# Shaping a nanobody against a DUF4442 domain-containing protein

The target is a DUF4442 domain-containing protein from Actinomycetes: MAATVPMAATLSIEFLETTAEHAVARLPDRPAYHNHVGGPHAGAMFTLAETASGAVVLAAFADRLSQAVPLAVRAEIGYRKLAMGPVTATARLGRPAADVIAELDRGERPEFPVTVAIRREDGAVTGEMSIVWTLRPNG

The starting nanobody, numbered sequentially along its chain: EVQLQASGGGLVQAGGSLRLSCAASRSLRNFEEVGWYRQAPGKQRELVASIFSDGGKIYPDSVKGRFAISRDNAENTVYLQMNSLKPEDTAVYYCNTLDVSFNDFWGQGTQVTVSS

A model of the two together, with the target as the first chain:
């Protein structure tokens, strides 16, 4: 049930594609999300990137969600070029999902990175995120 | 560094078809996303199609069902098949790649003109 994330709904984030290897999400251009120059606020861009990363994590590890909780551990975001208008985040797993699952199945608590590019409508990269997730075993 | 060579543009009547090609100077296996953008006179450049390394594809609503992106890793080439062309598809078309470190590379454009 990746579609029911209240913060993503609050920002009207649109999920364009989600697979076990990547996810693409879009933040619409809304005055409520604007910074002081009329582009998306840096926090909204962070939320977009984190949301896209969560989508690919949920998709990649769907068969383990009854057994483990995906949790973000730490993130680093760089803001590159000025963002204006709607922006799109593309997230991908930084390790093969099978390797992460093997570690979890051995009783370990794996960590894995997800990398995200944020692009404006003309294709320019306006930001990038590296975010580390874990799968915390239940109980 | 990668060089991208776009070709296949031209003049076509509305309802016609064109196939654009983008030849890459290095293996396309090194890129996570390859795509086509277009820029009409007086407008901002916009995405037309993307294809991902896992075969996933994205199309905006304005071209969905009419355009198809594909890649040939053996030829290091990405294609855009454009069917049912409309005058509003008139633009310079650019190919673009994004590598795993988020370096983007752009080709020179190829003109597509759709007459009514």
């Amino acid at each position: 049930m990746a579609a029911t994330v209240p913060m993503a709904a609050t920002l009207s984030i649109e999920f364009l594609e989600t697979t076990a290897e990547h996810a693409v999400a879009r933040l619409p251009d809304r005055p409520a999300y604007h910074n002081h120059v009329g582009g998306p606020h840096a926090g909204a861009m962070f939320t977009l990137a984190e949301t896209a990363s969560g989508a690919v994590v949920l998709a990649a590890f769907a068969d383990r969600l009854s057994q483990a909780v995906p949790l973000a551990v730490r993130a680093e975001i760089g803001y590159r070029k000025l963002a204006m208008g709607p922006v799109t985040a593309t997230a991908r797993l930084g390790r093969p999902a099978a390797d992460v699952i093997a570690e979890l199945d051995r009783g370990e608590r794996p960590e894995f990175p997800v990398t995200v590019a944020i692009r404006r409508e003309d294709g320019a990269v306006t930001g990038e995120m590296s975010i580390v997730w874990t799968l915390r075993p239940n109980g | 560094e990668v060089q991208l060579q776009a070709s296949g543009g031209g003049l076509v009547q509305a309802g016609g078809s064109l196939r654009l090609s983008c030849a890459a100077s290095r293996s396309l296996r090194n890129f996570e996303e390859v795509g086509w953008y277009r820029q009409a006179p007086g407008k901002q450049r916009e995405l037309v199609a993307s294809i991902f390394s896992d075969g996933g594809k994205i199309y905006p609503d304005s071209v969905k069902g009419r355009f198809a992106i594909s890649r040939d890793n053996a030829e290091n080439t990405v294609y855009l098949q454009m069917n049912s062309l409309k005058p509003e598809d008139t633009a310079v078309y650019y190919c673009n790649t994004l590598d795993v470190s988020f370096n983007d590379f752009w080709g020179q454009g190829t003109q597509v003109t759709v007459s009514s």

All structures and changes in binding are computed predictions, unconfirmed by measurement.

## The CDR loops and the target's strands

Does the binder gain or lose affinity with G56P, in CDR2? It is predicted to lose affinity. Glycine only grazes the target's E17 and H22. Proline rests against both, but the binder's I58 loses its contact with E17, perhaps because the rigid ring shifts the loop. We keep the starting design.

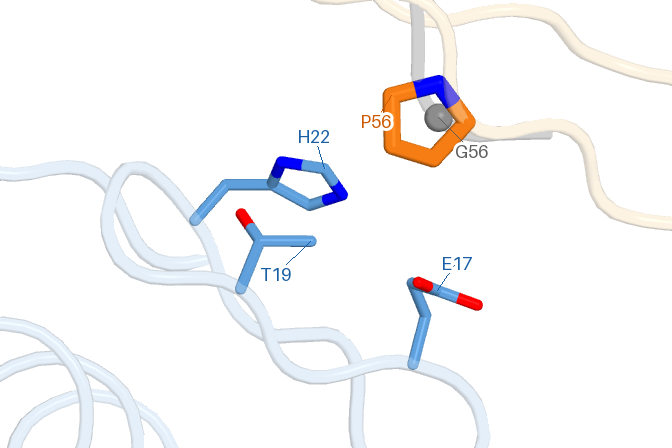
G56P near target E17, T19 and H22, with the old side chain gray, the new one orange and target residues blue. In every panel, a dashed line is a polar contact in that particular model; the description keeps to bonds found in a majority of the models.

Is D54Y+N96D likely to hurt the interaction? Yes, badly, according to the prediction. In CDR2, D54 hydrogen-bonds to the target's T19 and H22, despite the like charge of nearby E21. In CDR3, N96 hydrogen-bonds to target R119. The variant has no reliable modelled placement, so we cannot inspect its contacts or blame either substitution alone. Both are dropped.

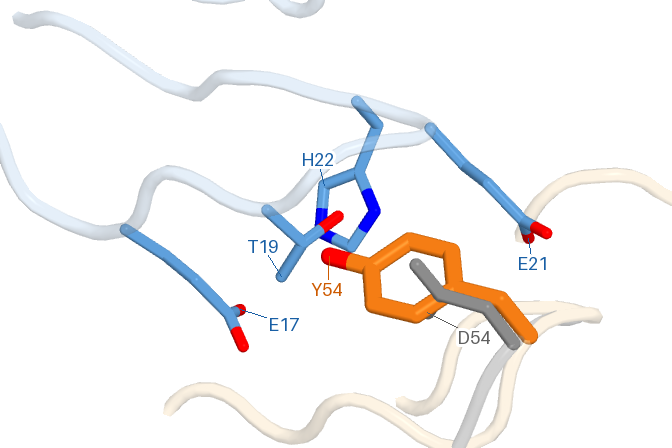
D54Y, overlaid on the earlier pose, with target E17, T19, E21 and H22.

Would E32M, in CDR1, help or hurt? It is predicted to help. Glutamate lies against the target's R92 and forms a salt bridge with it, while methionine keeps only the packing. Arginine has a greasy stem and a flat head, and covering these may be worth more than an exposed charge pair. This variant becomes the working design.

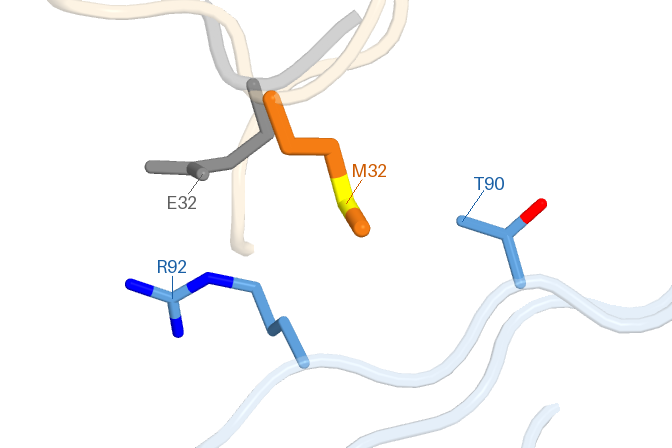
E32M beside target T90 and R92.

Is V100I+F102Y, both in CDR3, expected to increase affinity? No, a large decrease is expected. Isoleucine keeps valine's contact with target R92 and adds a backbone hydrogen bond. Tyrosine, like phenylalanine, covers target T115, V116 and A117, but it loses E128 and hydrogen-bonds to the backbone of T90 and T115. Burying a hydroxyl may cost more than those bonds repay, though the pair hides which substitution is responsible. Neither is kept.

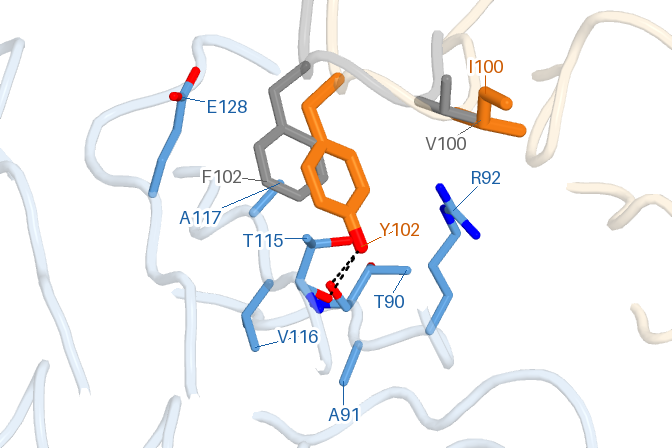
V100I+F102Y with target T90, A91, R92, T115, V116, A117 and E128.

Is binding diminished by F52Q+I58D, in CDR2? Yes, predicted binding falls sharply. F52 sits against the target's H22, V24 and T90, and I58 against its E17 and V24. The variant cannot be placed with confidence. Plausibly, two polar side chains cover V24 poorly, and aspartate would also face the negative E17. The working design stands.

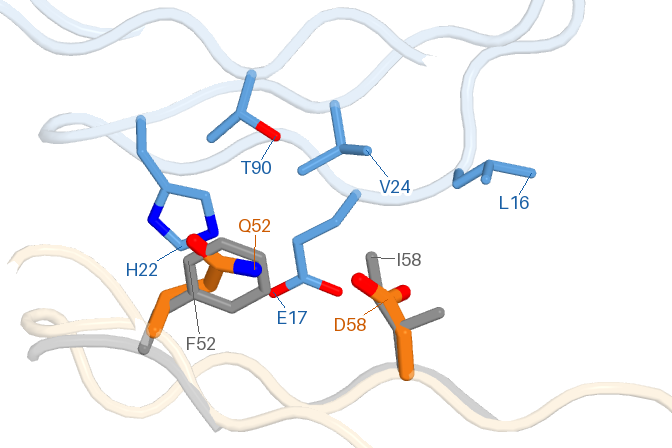
F52Q+I58D, overlaid on the earlier pose, with target L16, E17, H22, V24 and T90.

Would V100F+F102I set this binder back? No, the prediction is a step forward. Phenylalanine replaces valine against target R92, where an aromatic ring can suit arginine's flat head. I102 retains target T115 and A117, gives up V116 and E128, and makes a backbone hydrogen bond to R80. The binder's D104 also reaches target V125. Moving the ring may improve the fit of CDR3, but the credit belongs to the pair, and both join the working design.

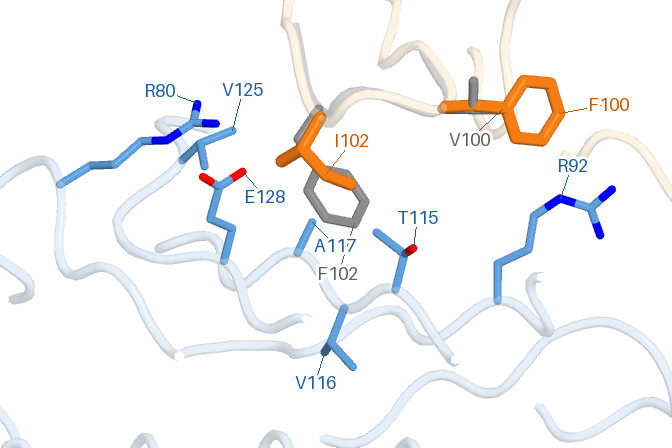
V100F+F102I with target R80, R92, T115, V116, A117, V125 and E128.

## Around the target's arginines

Does L98I+F100W, in CDR3, gain or lose affinity? It loses a great deal in the prediction. Position 98 still lies against target R119, and position 100 against R92, so the contacts do not explain the loss. Isoleucine's earlier branch or tryptophan's bulk might fit less well. We keep L98 and F100.

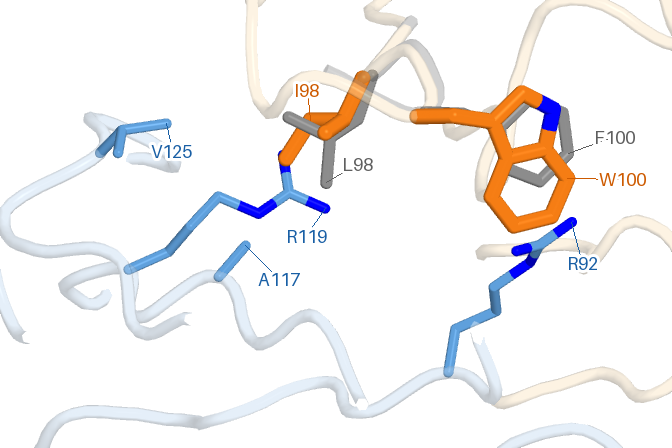
L98I+F100W with target R92, A117, R119 and V125.

Is M32S+D54N likely to hurt the interaction? Yes, a large loss is predicted. In CDR1, serine still touches target R92 and adds a hydrogen bond to it. In CDR2, asparagine preserves the bonds to target T19 and H22, shedding both the like-charge encounter and the packing with E21. Elsewhere, the binder's F52 loses target T90, and its I102 trades T115 for E128. The tidier polar chemistry may not make up for lost packing. The pair is discarded.

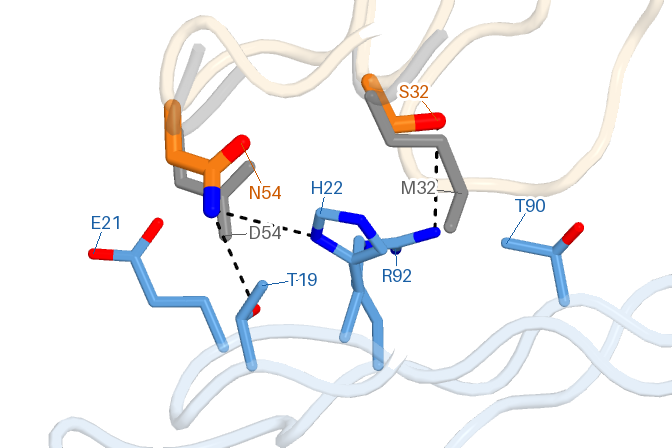
M32S+D54N with target T19, E21, H22, T90 and R92.

## CDR1, CDR2 and the rim of the site

Would I58P, in CDR2, help or hurt? It is predicted to hurt. Isoleucine covers the target's E17 and V24, whereas proline merely brushes E17. The binder's D54 and I102 gain packing on target H22 and E128 respectively, but this apparently cannot replace the longer side chain's reach. I58 stays.

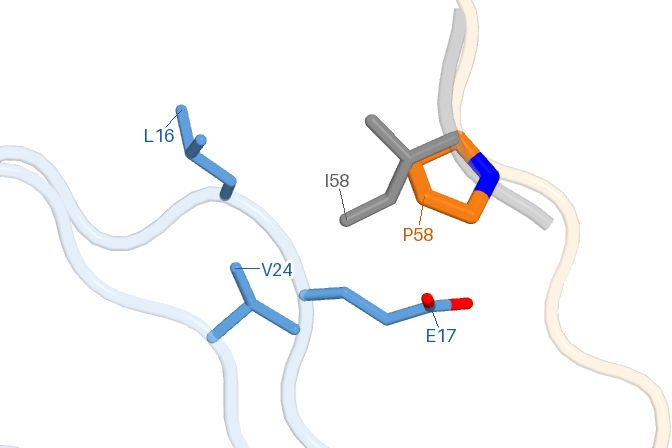
I58P near target L16, E17 and V24.

Is N30S, in CDR1, expected to increase affinity? No real change is expected. Neither asparagine nor serine holds a lasting contact with the target, which probably explains the indifference. The binder's I102 touches target E128 here too, without evident benefit. N30 remains.

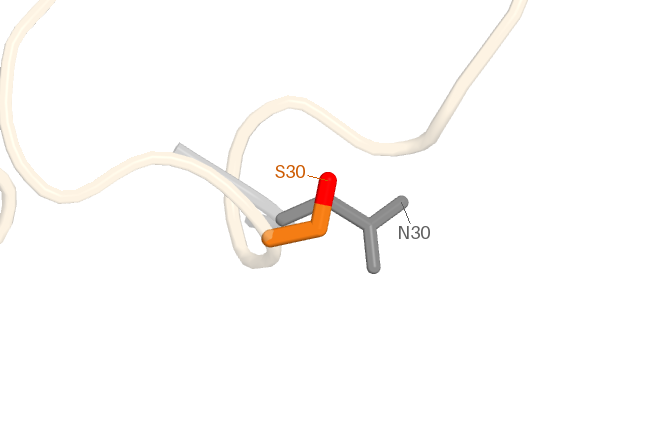
N30S, with no target residue close enough to draw.

Is binding diminished by G56S, in CDR2? No, predicted binding is about the same. Serine turns glycine's glancing contact with target E17 and H22 into a hydrogen bond to H22, and the binder's I102 again meets target E128. The new bond may simply replace one to water. Position 56 seems to tolerate serine better than proline, but we retain glycine.

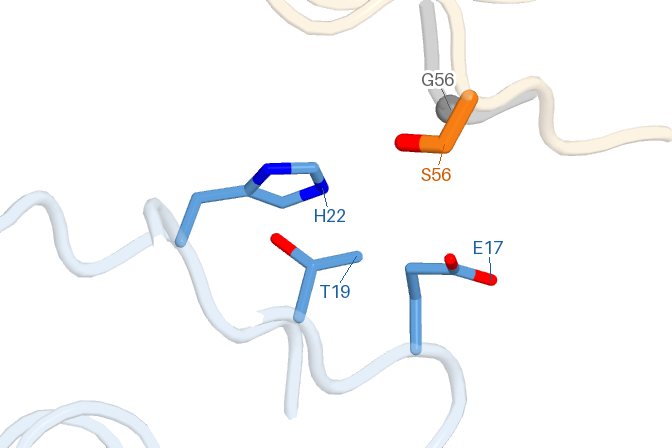
G56S near target E17, T19 and H22.

Would K57T+I58L, in CDR2, be a step backward? No, predicted binding improves. Threonine, like lysine, only skims target E17. Leucine leaves target E17 and V24 for L16, a natural hydrophobic partner. The binder's framework Q44 also meets target D122, and its I102 meets E128. The leucine pairing is a tempting explanation, but neither substitution is tested alone. Both enter the working design.

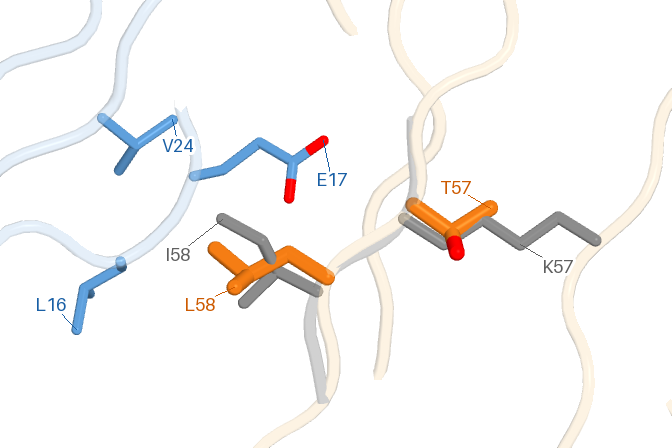
K57T+I58L near target L16, E17 and V24.

## The sheet beneath CDR2 and CDR3

Does F52Y+L98G gain or lose affinity? It is predicted to lose heavily. In the working design, CDR2's F52 covers target H22, V24 and T90, while CDR3's L98 rests on target R119. No trustworthy pose emerges for the variant. Tyrosine adds a hydroxyl and glycine removes a whole side chain, and this step alone cannot separate their effects. Neither carries forward.

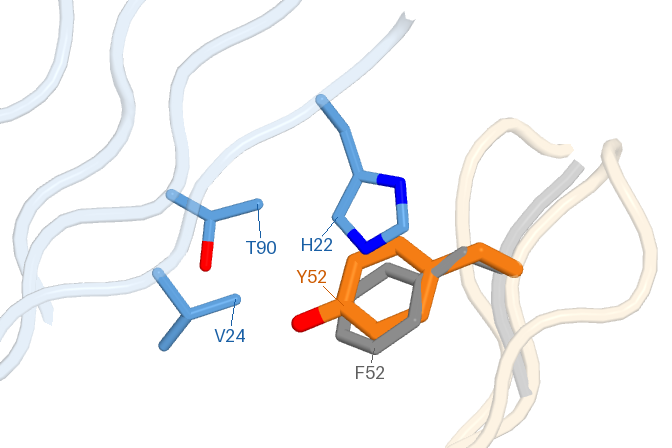
F52Y, overlaid on the earlier pose, with target H22, V24 and T90.

Is T57I+L98Q likely to hurt the interaction? Yes, the predicted damage is large. CDR2's position 57 still hardly reaches target E17, and CDR3's glutamine lies against target R119 as leucine does. The binder's F100 gains a backbone hydrogen bond to target R92, but its Q44 and D104 lose target D122 and V125. A polar side chain at 98 may seat this region less well, although T57I could contribute. We drop both.

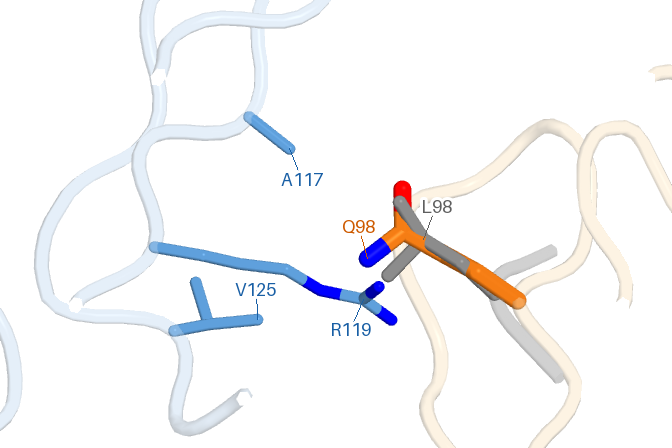
L98Q near target A117, R119 and V125.

Would F52Y alone help or hurt? Neither, really, in the prediction. Tyrosine covers the same target H22, V24 and T90 as phenylalanine, so the hydroxyl seems tolerated. That points to L98G, alone or in combination, as the likely cause of the earlier loss with F52Y+L98G. F52 stays.

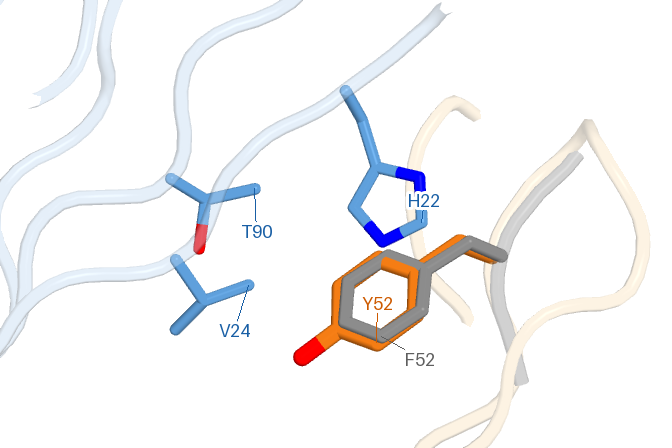
F52Y with target H22, V24 and T90.

## What this target wants

The best design carries E32M+K57T+I58L+V100F+F102I. It has a confidently modelled interface and is predicted to bind far better than the start: EVQLQASGGGLVQAGGSLRLSCAASRSLRNFMEVGWYRQAPGKQRELVASIFSDGGTLYPDSVKGRFAISRDNAENTVYLQMNSLKPEDTAVYYCNTLDFSINDFWGQGTQVTVSS

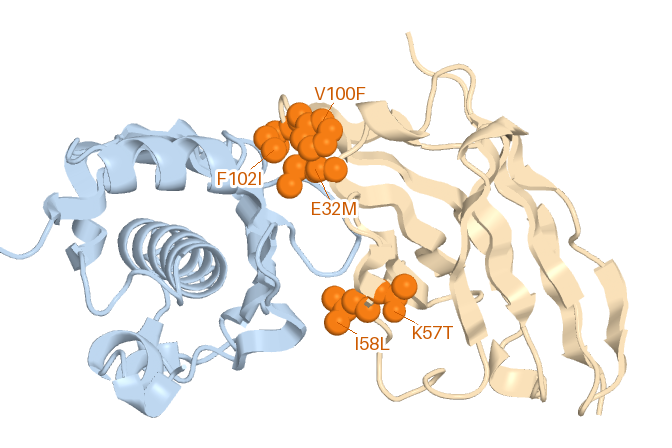
The final complex, with the target pale blue, the binder pale orange and the changed side chains as orange spheres.

The predictions favor hydrophobic cover across the target's strands, including its arginines. That means methionine at binder position 32 against target T90 and R92, phenylalanine at 100 against R92, and isoleucine at 102 over T115, A117 and E128. They favor leaving leucine at 98 against target R119, since every replacement comes with a large predicted loss, though always alongside another substitution. In CDR2, they favor phenylalanine or tyrosine at 52 over target H22, V24 and T90, and leucine at 58, paired with T57, reaching target L16.

A polar network supports this packing in the model. The binder's E33 forms a salt bridge with target R119, to which its Y37 and N96 hydrogen-bond, while its D54 bonds to target T19 and H22. Framework Y37, Q44, R45 and W106 hold the target's loop from E121 to G123.

The predictions argue against proline at binder positions 56 and 58 and, less certainly because the substitutions come in pairs, against making the hydrophobic anchors small and polar. Extra hydrogen bonds alone bring no predicted gain here, so look first at how well the side chains fit.